# Reading a nanobody interface with a DUF7673 family protein

The target is a DUF7673 family protein from Shimia thalassica.

Target sequence: MSKRTLMNNLNLEKISHRTTVQNSYDSLYEFAVRHDTPSSRVAGDVILATYNSETFKFDFHEIHSLSTVNIRAVLTILANHLKTREDAVEYLSEDQIDRLKVSRGFPAHTEFLQTGCTSEG

Starting nanobody, numbered sequentially rather than by an antibody scheme: QVQLVESGGGLVQAGDSLRLSCAASGRVFGNLRVGWFRQAPGKERERVASISSSGSTIDYADSVKGRFTISRDNAKRTLYLQMNTLKPEDTAVYYCAAQKSSRKTYWGQGTQVTVSS

Predicted complex (target, then binder):
Amino acid sequence: MSKRTLMNNLNLEKISHRTTVQNSYDSLYEFAVRHDTPSSRVAGDVILATYNSETFKFDFHEIHSLSTVNIRAVLTILANHLKTREDAVEYLSEDQIDRLKVSRGFPAHTEFLQTGCTSEG
Amino acid sequence: QVQLVESGGGLVQAGDSLRLSCAASGRVFGNLRVGWFRQAPGKERERVASISSSGSTIDYADSVKGRFTISRDNAKRTLYLQMNTLKPEDTAVYYCAAQKSSRKTYWGQGTQVTVSS
Repeated sequence: MSKRTLMNNLNLEKISHRTTVQNSYDSLYEFAVRHDTPSSRVAGDVILATYNSETFKFDFHEIHSLSTVNIRAVLTILANHLKTREDAVEYLSEDQIDRLKVSRGFPAHTEFLQTGCTSEG
Repeated sequence: QVQLVESGGGLVQAGDSLRLSCAASGRVFGNLRVGWFRQAPGKERERVASISSSGSTIDYADSVKGRFTISRDNAKRTLYLQMNTLKPEDTAVYYCAAQKSSRKTYWGQGTQVTVSS
């Protein structure tokens, strides 16, 4: 097996994983915003927990109410977050995150909220 | 990480136009709310304009409404500020900013805009 072929296989695996994570976020987000049920709420809560776990929590018991497909998506985004520390914003826009936040009584991100806070790159 | 680099600043006369650009690094640019800020000597940094990730929500400071236009090209990872009918009061260092996860704001180094009367 050539070095070029090995590098191509590694690149395909990374693309496949990222696509799987992306599809999981997209599916859970669509479910969360199209419905107003305990199940759709916990799907959104999981997304928000991967956005900011200090502020947003989810009810693990309510995960039991999800379909098998949605449970698999939850496990996918949680595993990715724990492994890579990637925030939900790597996969969903801030506009999408704001929609989930507003439905839970948090403010939309229409302004840069921490104007006095110095940030680093 | 997100790195931001502004360009397009310079010295112009009142009434002139300038277009600022901000080149971003990182694949997440299209997911972020971004904006332009400015800081004149002896003054606090102020928001000039901001634009949501999709471009559907745009906000301007009152002092620039009708003269400045913010836009973004997510495919090129670039934020723009078209500044028309410039006034001496617009003289400032202009900064590109991106906010990620409401907890962190990334700032560029800034580009000087000087408007002479």

Every structure and outcome here is a computed prediction, plausible but untested by experiment.

## CDR1 and CDR2 along target residues 89 to 95

The L32F/S53M mutant should bind the target far less avidly than the starting nanobody, which remains the running best. Binder L32 only grazes target V89 and E94, while binder S53 hydrogen-bonds to target D95. Methionine has no hydroxyl for that bond, but the mutant cannot be placed reliably on the target, and either substitution could be responsible.

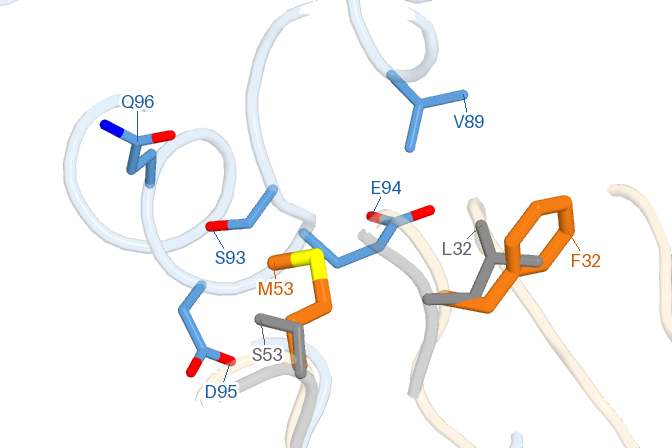
L32F and S53M laid onto the earlier pose near target V89, E94 and D95, with old side chains gray, new ones orange and target residues blue. Each close-up shows one of several predicted models, with close polar atoms joined by dashes; the text goes by what most predictions agree on, which may be fewer bonds.

In this binder, V28I is predicted to boost binding, and it joins the running best. Valine and isoleucine both rest against target E90, and the extra carbon may cover it a little better. The contacts do not really explain the gain, since binder Q99 and S101 lose hydrogen bonds to target H109 and D87, respectively.

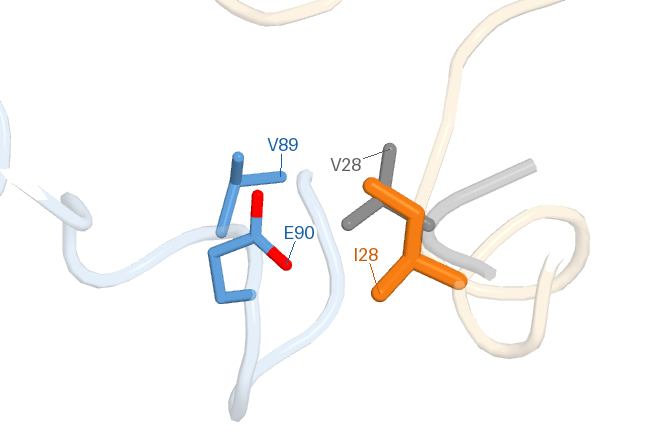
V28I beside target V89 and E90.

Introducing N31L and V34A increases predicted affinity, and both are carried forward. Leucine gives up asparagine's hydrogen bond to the target V89 backbone, but adds packing against V89 and Y91 while keeping contact with L92 and S93 and the backbone bond to E94. Binder S53 gains a backbone bond to target D95, and S101 recovers target D87. Position 34 skims target F112 either way, so the broader nonpolar contact at 31 is the likelier cause, though it is not tested alone.

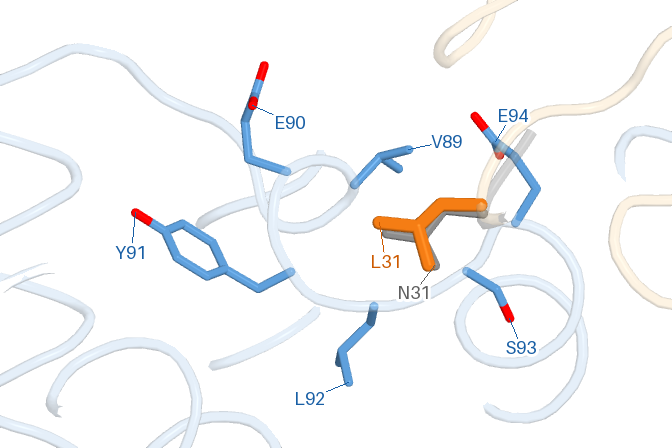
N31L along target residues V89 to E94.

## The loops around target Y51, E94 and H109

The S102D variant should bind much less tightly than the running best and is dropped. The serine only brushes target H109. Aspartate gains a hydrogen bond to target Y51 but brings a negative charge close to target E94, and the repulsion probably outweighs the new bond.

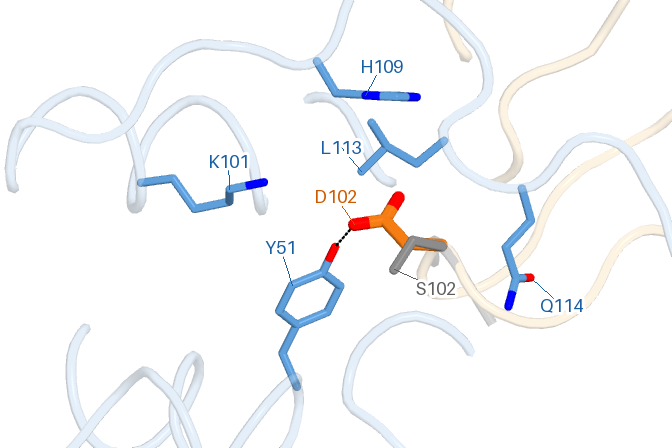
S102D with target Y51, K101 and H109.

The I28P/L31P/S53P/S102Q mutant should bind far less avidly, and the model finds no dependable placement for it. In the running best, binder L31 and S53 use their backbones to bond to target E94 and D95. Proline lacks an amide hydrogen and restricts loop shape, so three prolines plausibly disrupt this edge. Any effect of S102Q is hidden among them.

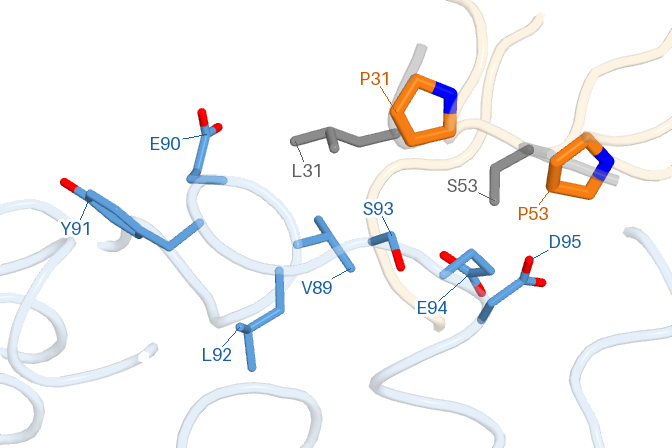
L31P and S53P along target residues V89 to D95.

In this binder, R33D with S102Y is expected to reduce binding sharply, leaving the pose uncertain. Binder R33 forms salt bridges with target E94 and D98, bonds to the H109 backbone and lies against F112. A short, negative aspartate would face those acids with the same charge. That seems the main problem, although tyrosine also adds bulk near target H109.

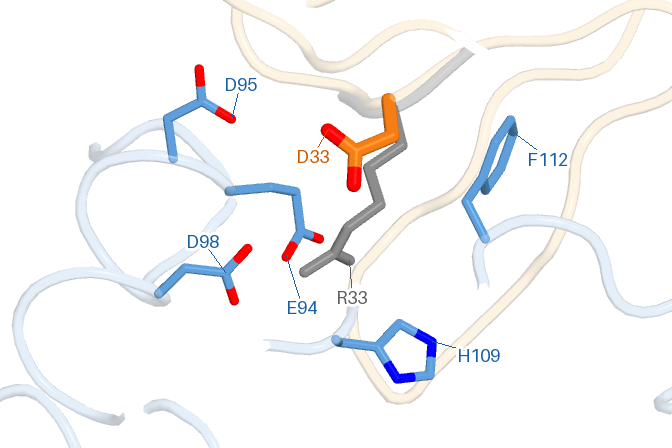
R33D laid onto the earlier pose among target E94, D98, H109 and F112.

## Around target F112 and E90

Introducing G35F and A97I greatly decreases predicted affinity, and no convincing complex emerges. Both original binder residues are tiny and sit just within reach of target F112. Larger side chains may take up the space that ring needs, or disturb the nanobody's own packing. Light contact need not mean spare room.

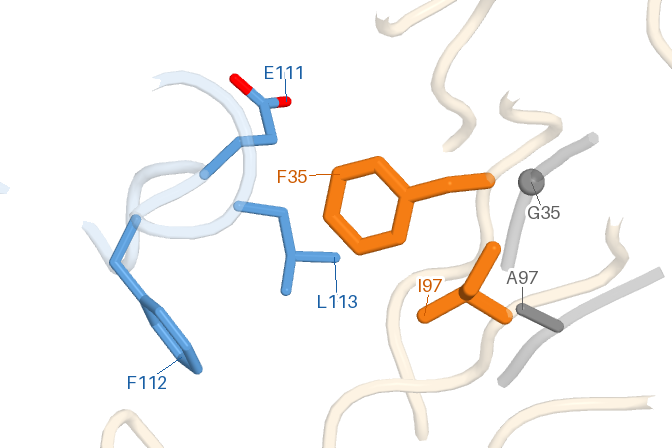
G35F and A97I near target E111, F112 and L113.

The R27K/L31A/S52K/A98G variant should bind much less tightly, and its position on the target is unresolved. Binder R27 holds target E90 through a salt bridge and a bond to its backbone, which lysine may not reproduce. Alanine removes most of the leucine lying along target V89 to S93. Binder S52 and A98 make only marginal contacts, but their substitutions cannot be excluded as causes.

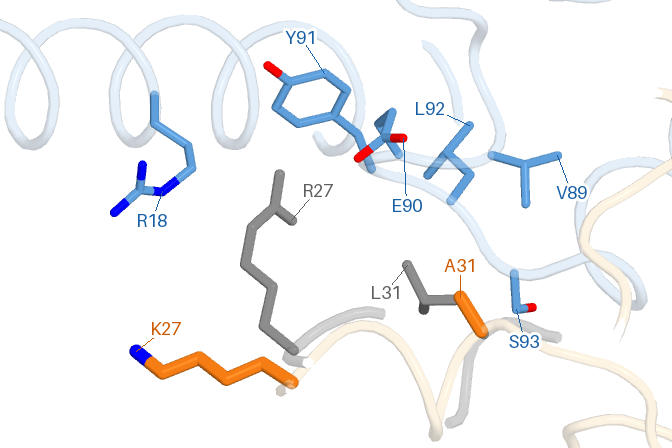
L31A and R27K laid onto the earlier pose near target R18, E90 and L92.

The L31G/A34I mutant should bind far less avidly and has no trustworthy pose. Glycine removes the side chain that covers target V89, Y91, L92 and S93, and may loosen CDR1. This fits a need for nonpolar bulk at binder position 31, though the larger residue at 34, near target F112, could contribute.

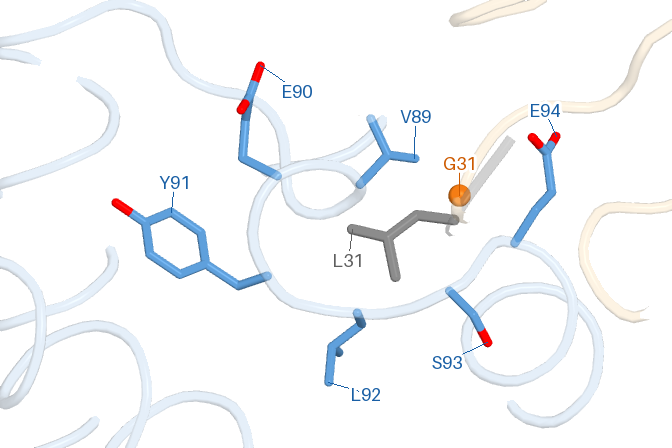
L31G along target residues V89 to E94.

In this binder, T105V is predicted to reduce binding greatly. A methyl replaces a hydroxyl, and either residue only just reaches target L113, so local contacts do not explain the loss. Elsewhere, binder S53 loses its backbone bond to target D95 and S101 its bond to target D87, suggesting an indirect effect.

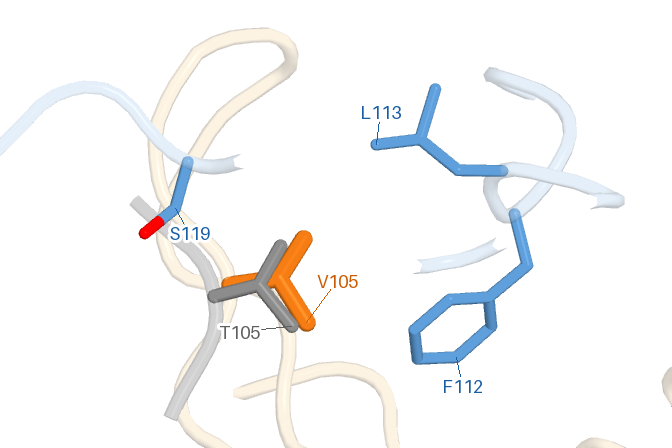
T105V with target F112, L113 and S119.

Introducing I28T and A34V lowers expected affinity steeply, with no settled binding arrangement. Threonine puts a smaller, polar group where isoleucine leans on target E90. Valine at binder position 34 was present in an earlier running best, which points toward I28T, although that valine was then paired with N31.

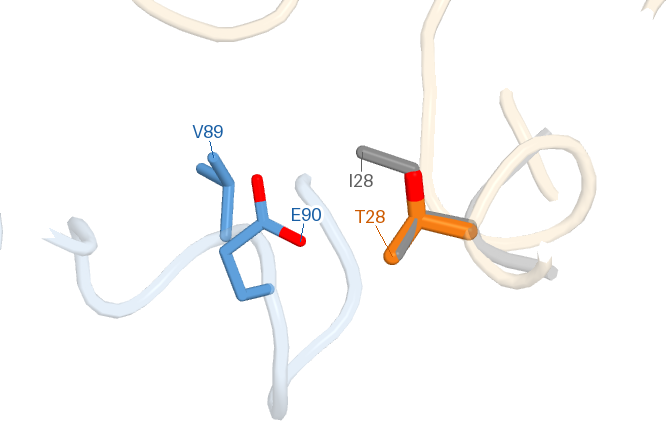
I28T beside target V89 and E90.

The Q99R variant should bind much less tightly than the running best. Binder Q99 lies against target F112, whereas the arginine variant cannot be docked with confidence. Here a single substitution carries the blame, probably because arginine's length or positive charge suits this spot poorly.

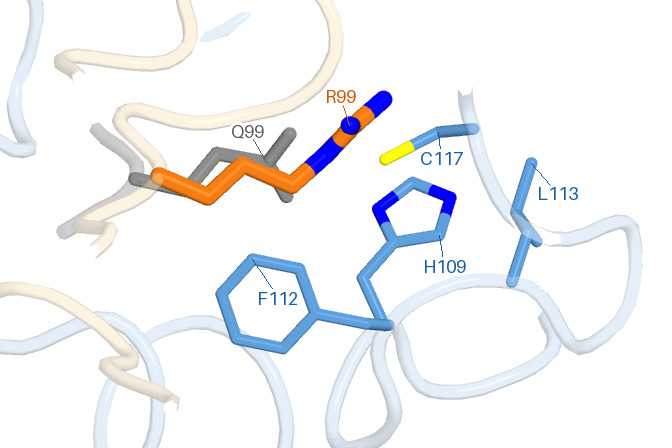
Q99R among target H109, F112, L113 and C117.

## CDR2 at target D95 and CDR3 at target L113

The I28V/R33Y/S52L/S54G mutant should bind far less avidly, and its placement is unreliable. It reverses the favorable V28I, removes the charge that pairs binder R33 with target E94 and D98, and strips two hydroxyls from beside target D95, to which binder S54 was bonded. Any of these could matter.

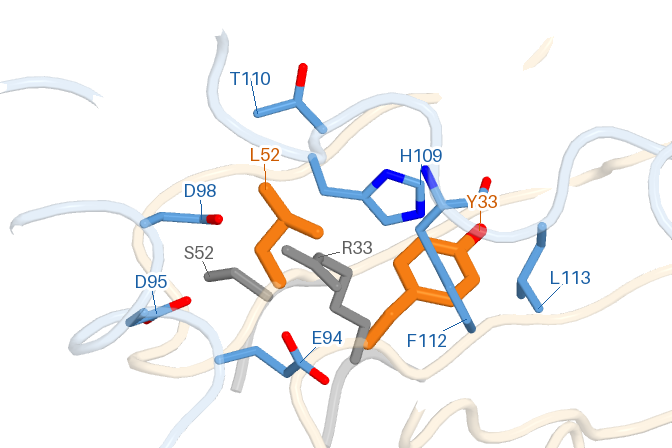
R33Y and S52L laid onto the earlier pose near target E94, D95, D98 and F112.

In this binder, S56D is expected to weaken binding severely. The serine sits at the fringe of target D95, while aspartate makes no lasting target contact. Binder S53 loses some bonding to D95 and S101 loses target D87, despite new contacts from binder R27 to target E86 and L31 to target E90. Repulsion from D95 may shift CDR2. The running best still carries only V28I, N31L and V34A.

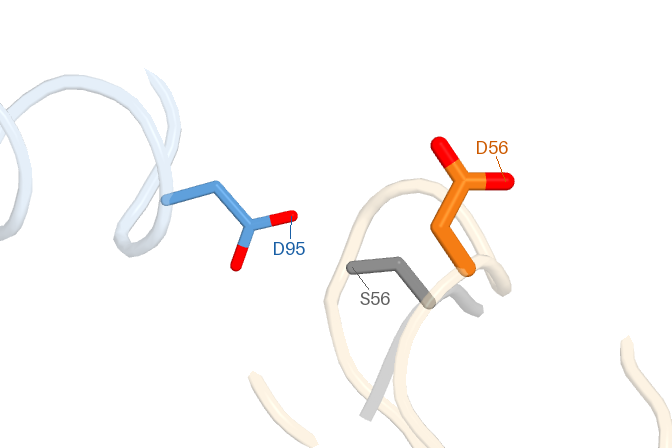
S56D with target D95.

Introducing S56V, T57D, Q99E and T105V increases predicted affinity, and all four enter the running best. Binder E99 keeps the contact with target F112 and also reaches L113, touching it and hydrogen-bonding to its backbone. Binder K100 gains a salt bridge to target D87, and L31 now meets target E90. Binder V56 and D57 make no steady contact, while V105 skims target F112 and L113.

Q99E offers the clearest structural explanation, but no design isolates it. Notice that T105V, strongly unfavorable alone, is accommodated here: a substitution's effect may depend on its companions.

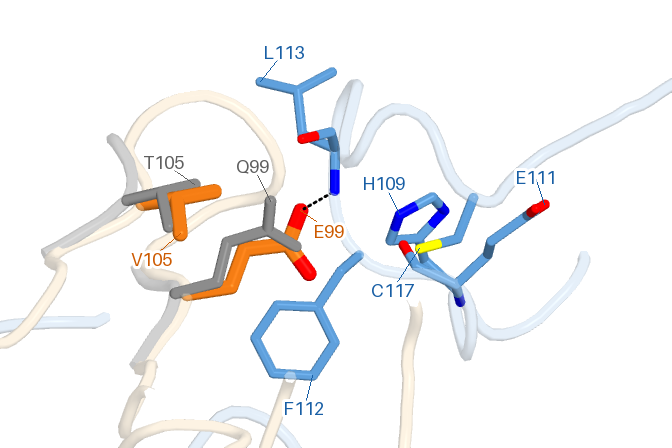
Q99E and T105V near target H109, F112 and L113.

The I28L/E99P variant should bind much less tightly than this running best, and it has no well-defined pose. Proline removes the glutamate side chain that reaches target L113 and may bend CDR3. Leucine also changes the branching against target E90, so the two effects cannot be separated.

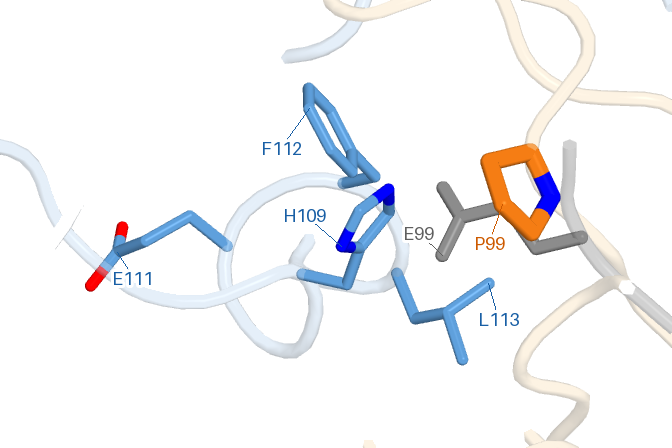
E99P near target H109, F112 and L113.

## CDR3 at target Y51, D87 and E90

The R27S/S101E mutant should bind far less avidly, with no secure fit to the target. Serine at binder position 27 cannot form the salt bridge to target E90. Binder S101 nestles against target Y51 and bonds to D87 and E94, so glutamate would bring a larger, negative group between two acids. Both changes plausibly worsen the charge match.

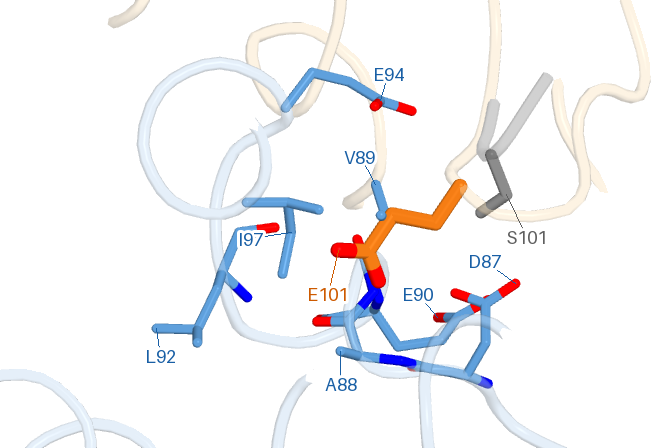
S101E laid onto the earlier pose near target D87, E90 and E94.

In this binder, K100R with S101F is predicted to reduce binding heavily, and the complex becomes uncertain. Binder K100 bridges target D87 and E90 while lying against V89. Arginine keeps the charge but changes its geometry. Phenylalanine loses the hydroxyl that bonds to target D87 and may crowd Y51, making it the likelier, though unproven, culprit.

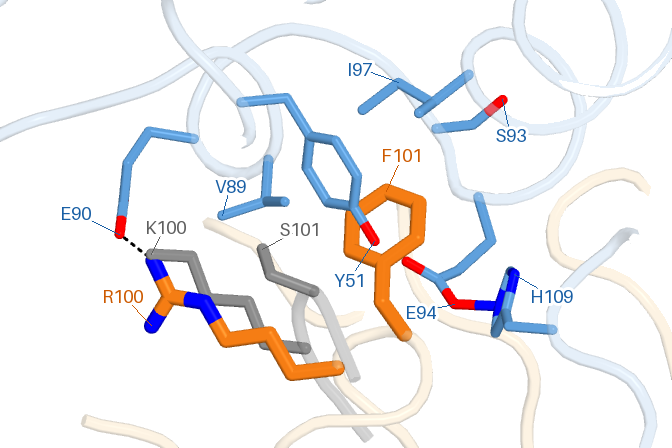
S101F and K100R near target Y51, V89, E90 and E94.

Introducing I28T and R103P greatly decreases computed affinity and yields no credible pose. Binder R103 forms a salt bridge with target D87 and bonds to the Y51 backbone, and proline's side chain can do neither. I28T also appeared in an earlier unfavorable pair, so the loss cannot be assigned to R103P alone.

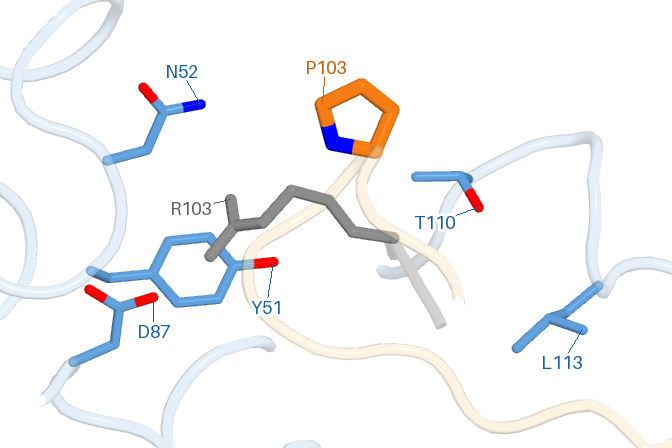
R103P near target Y51, N52 and D87.

## The interface as a whole

The overall best design carries V28I, N31L, V34A, S56V, T57D, Q99E and T105V. It is predicted to bind far better than the starting nanobody, and its interface is modelled with confidence.

Final sequence: QVQLVESGGGLVQAGDSLRLSCAASGRIFGLLRAGWFRQAPGKERERVASISSSGVDIDYADSVKGRFTISRDNAKRTLYLQMNTLKPEDTAVYYCAAEKSSRKVYWGQGTQVTVSS

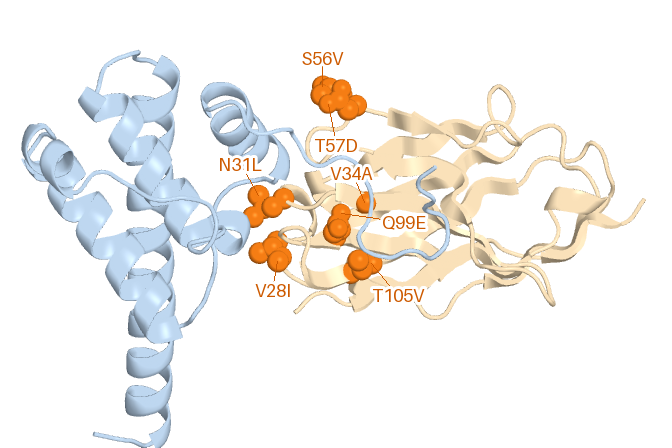
The final complex, with the target pale blue, the binder pale orange and side chains that differ from the start as orange spheres.

The predictions favor a binder that meets the target's acids with positive charge: binder R27 at target E90, K100 at D87 and E90, R103 at D87, and R33 at D98. They also favor aliphatic side chains in CDR1, with isoleucine at 28 against target E90 and leucine at 31 along target V89 to S93. Small hydrogen-bonding serines suit binder positions 52 to 54, around target D95, and position 101, beside target Y51 and D87. Target F112 is surrounded by binder R33, F37, S50, A97 and E99, with the glutamate also reaching the backbone of target L113.

The predictions argue against aspartate at binder positions 56 and 102, near target acids, against arginine at 99, and against T105V on its own. Less directly, because the evidence comes from combined substitutions, they also disfavor prolines in the contacting loops, shrinking L31, replacing R33, and adding bulk at binder positions 35, 97 or 101.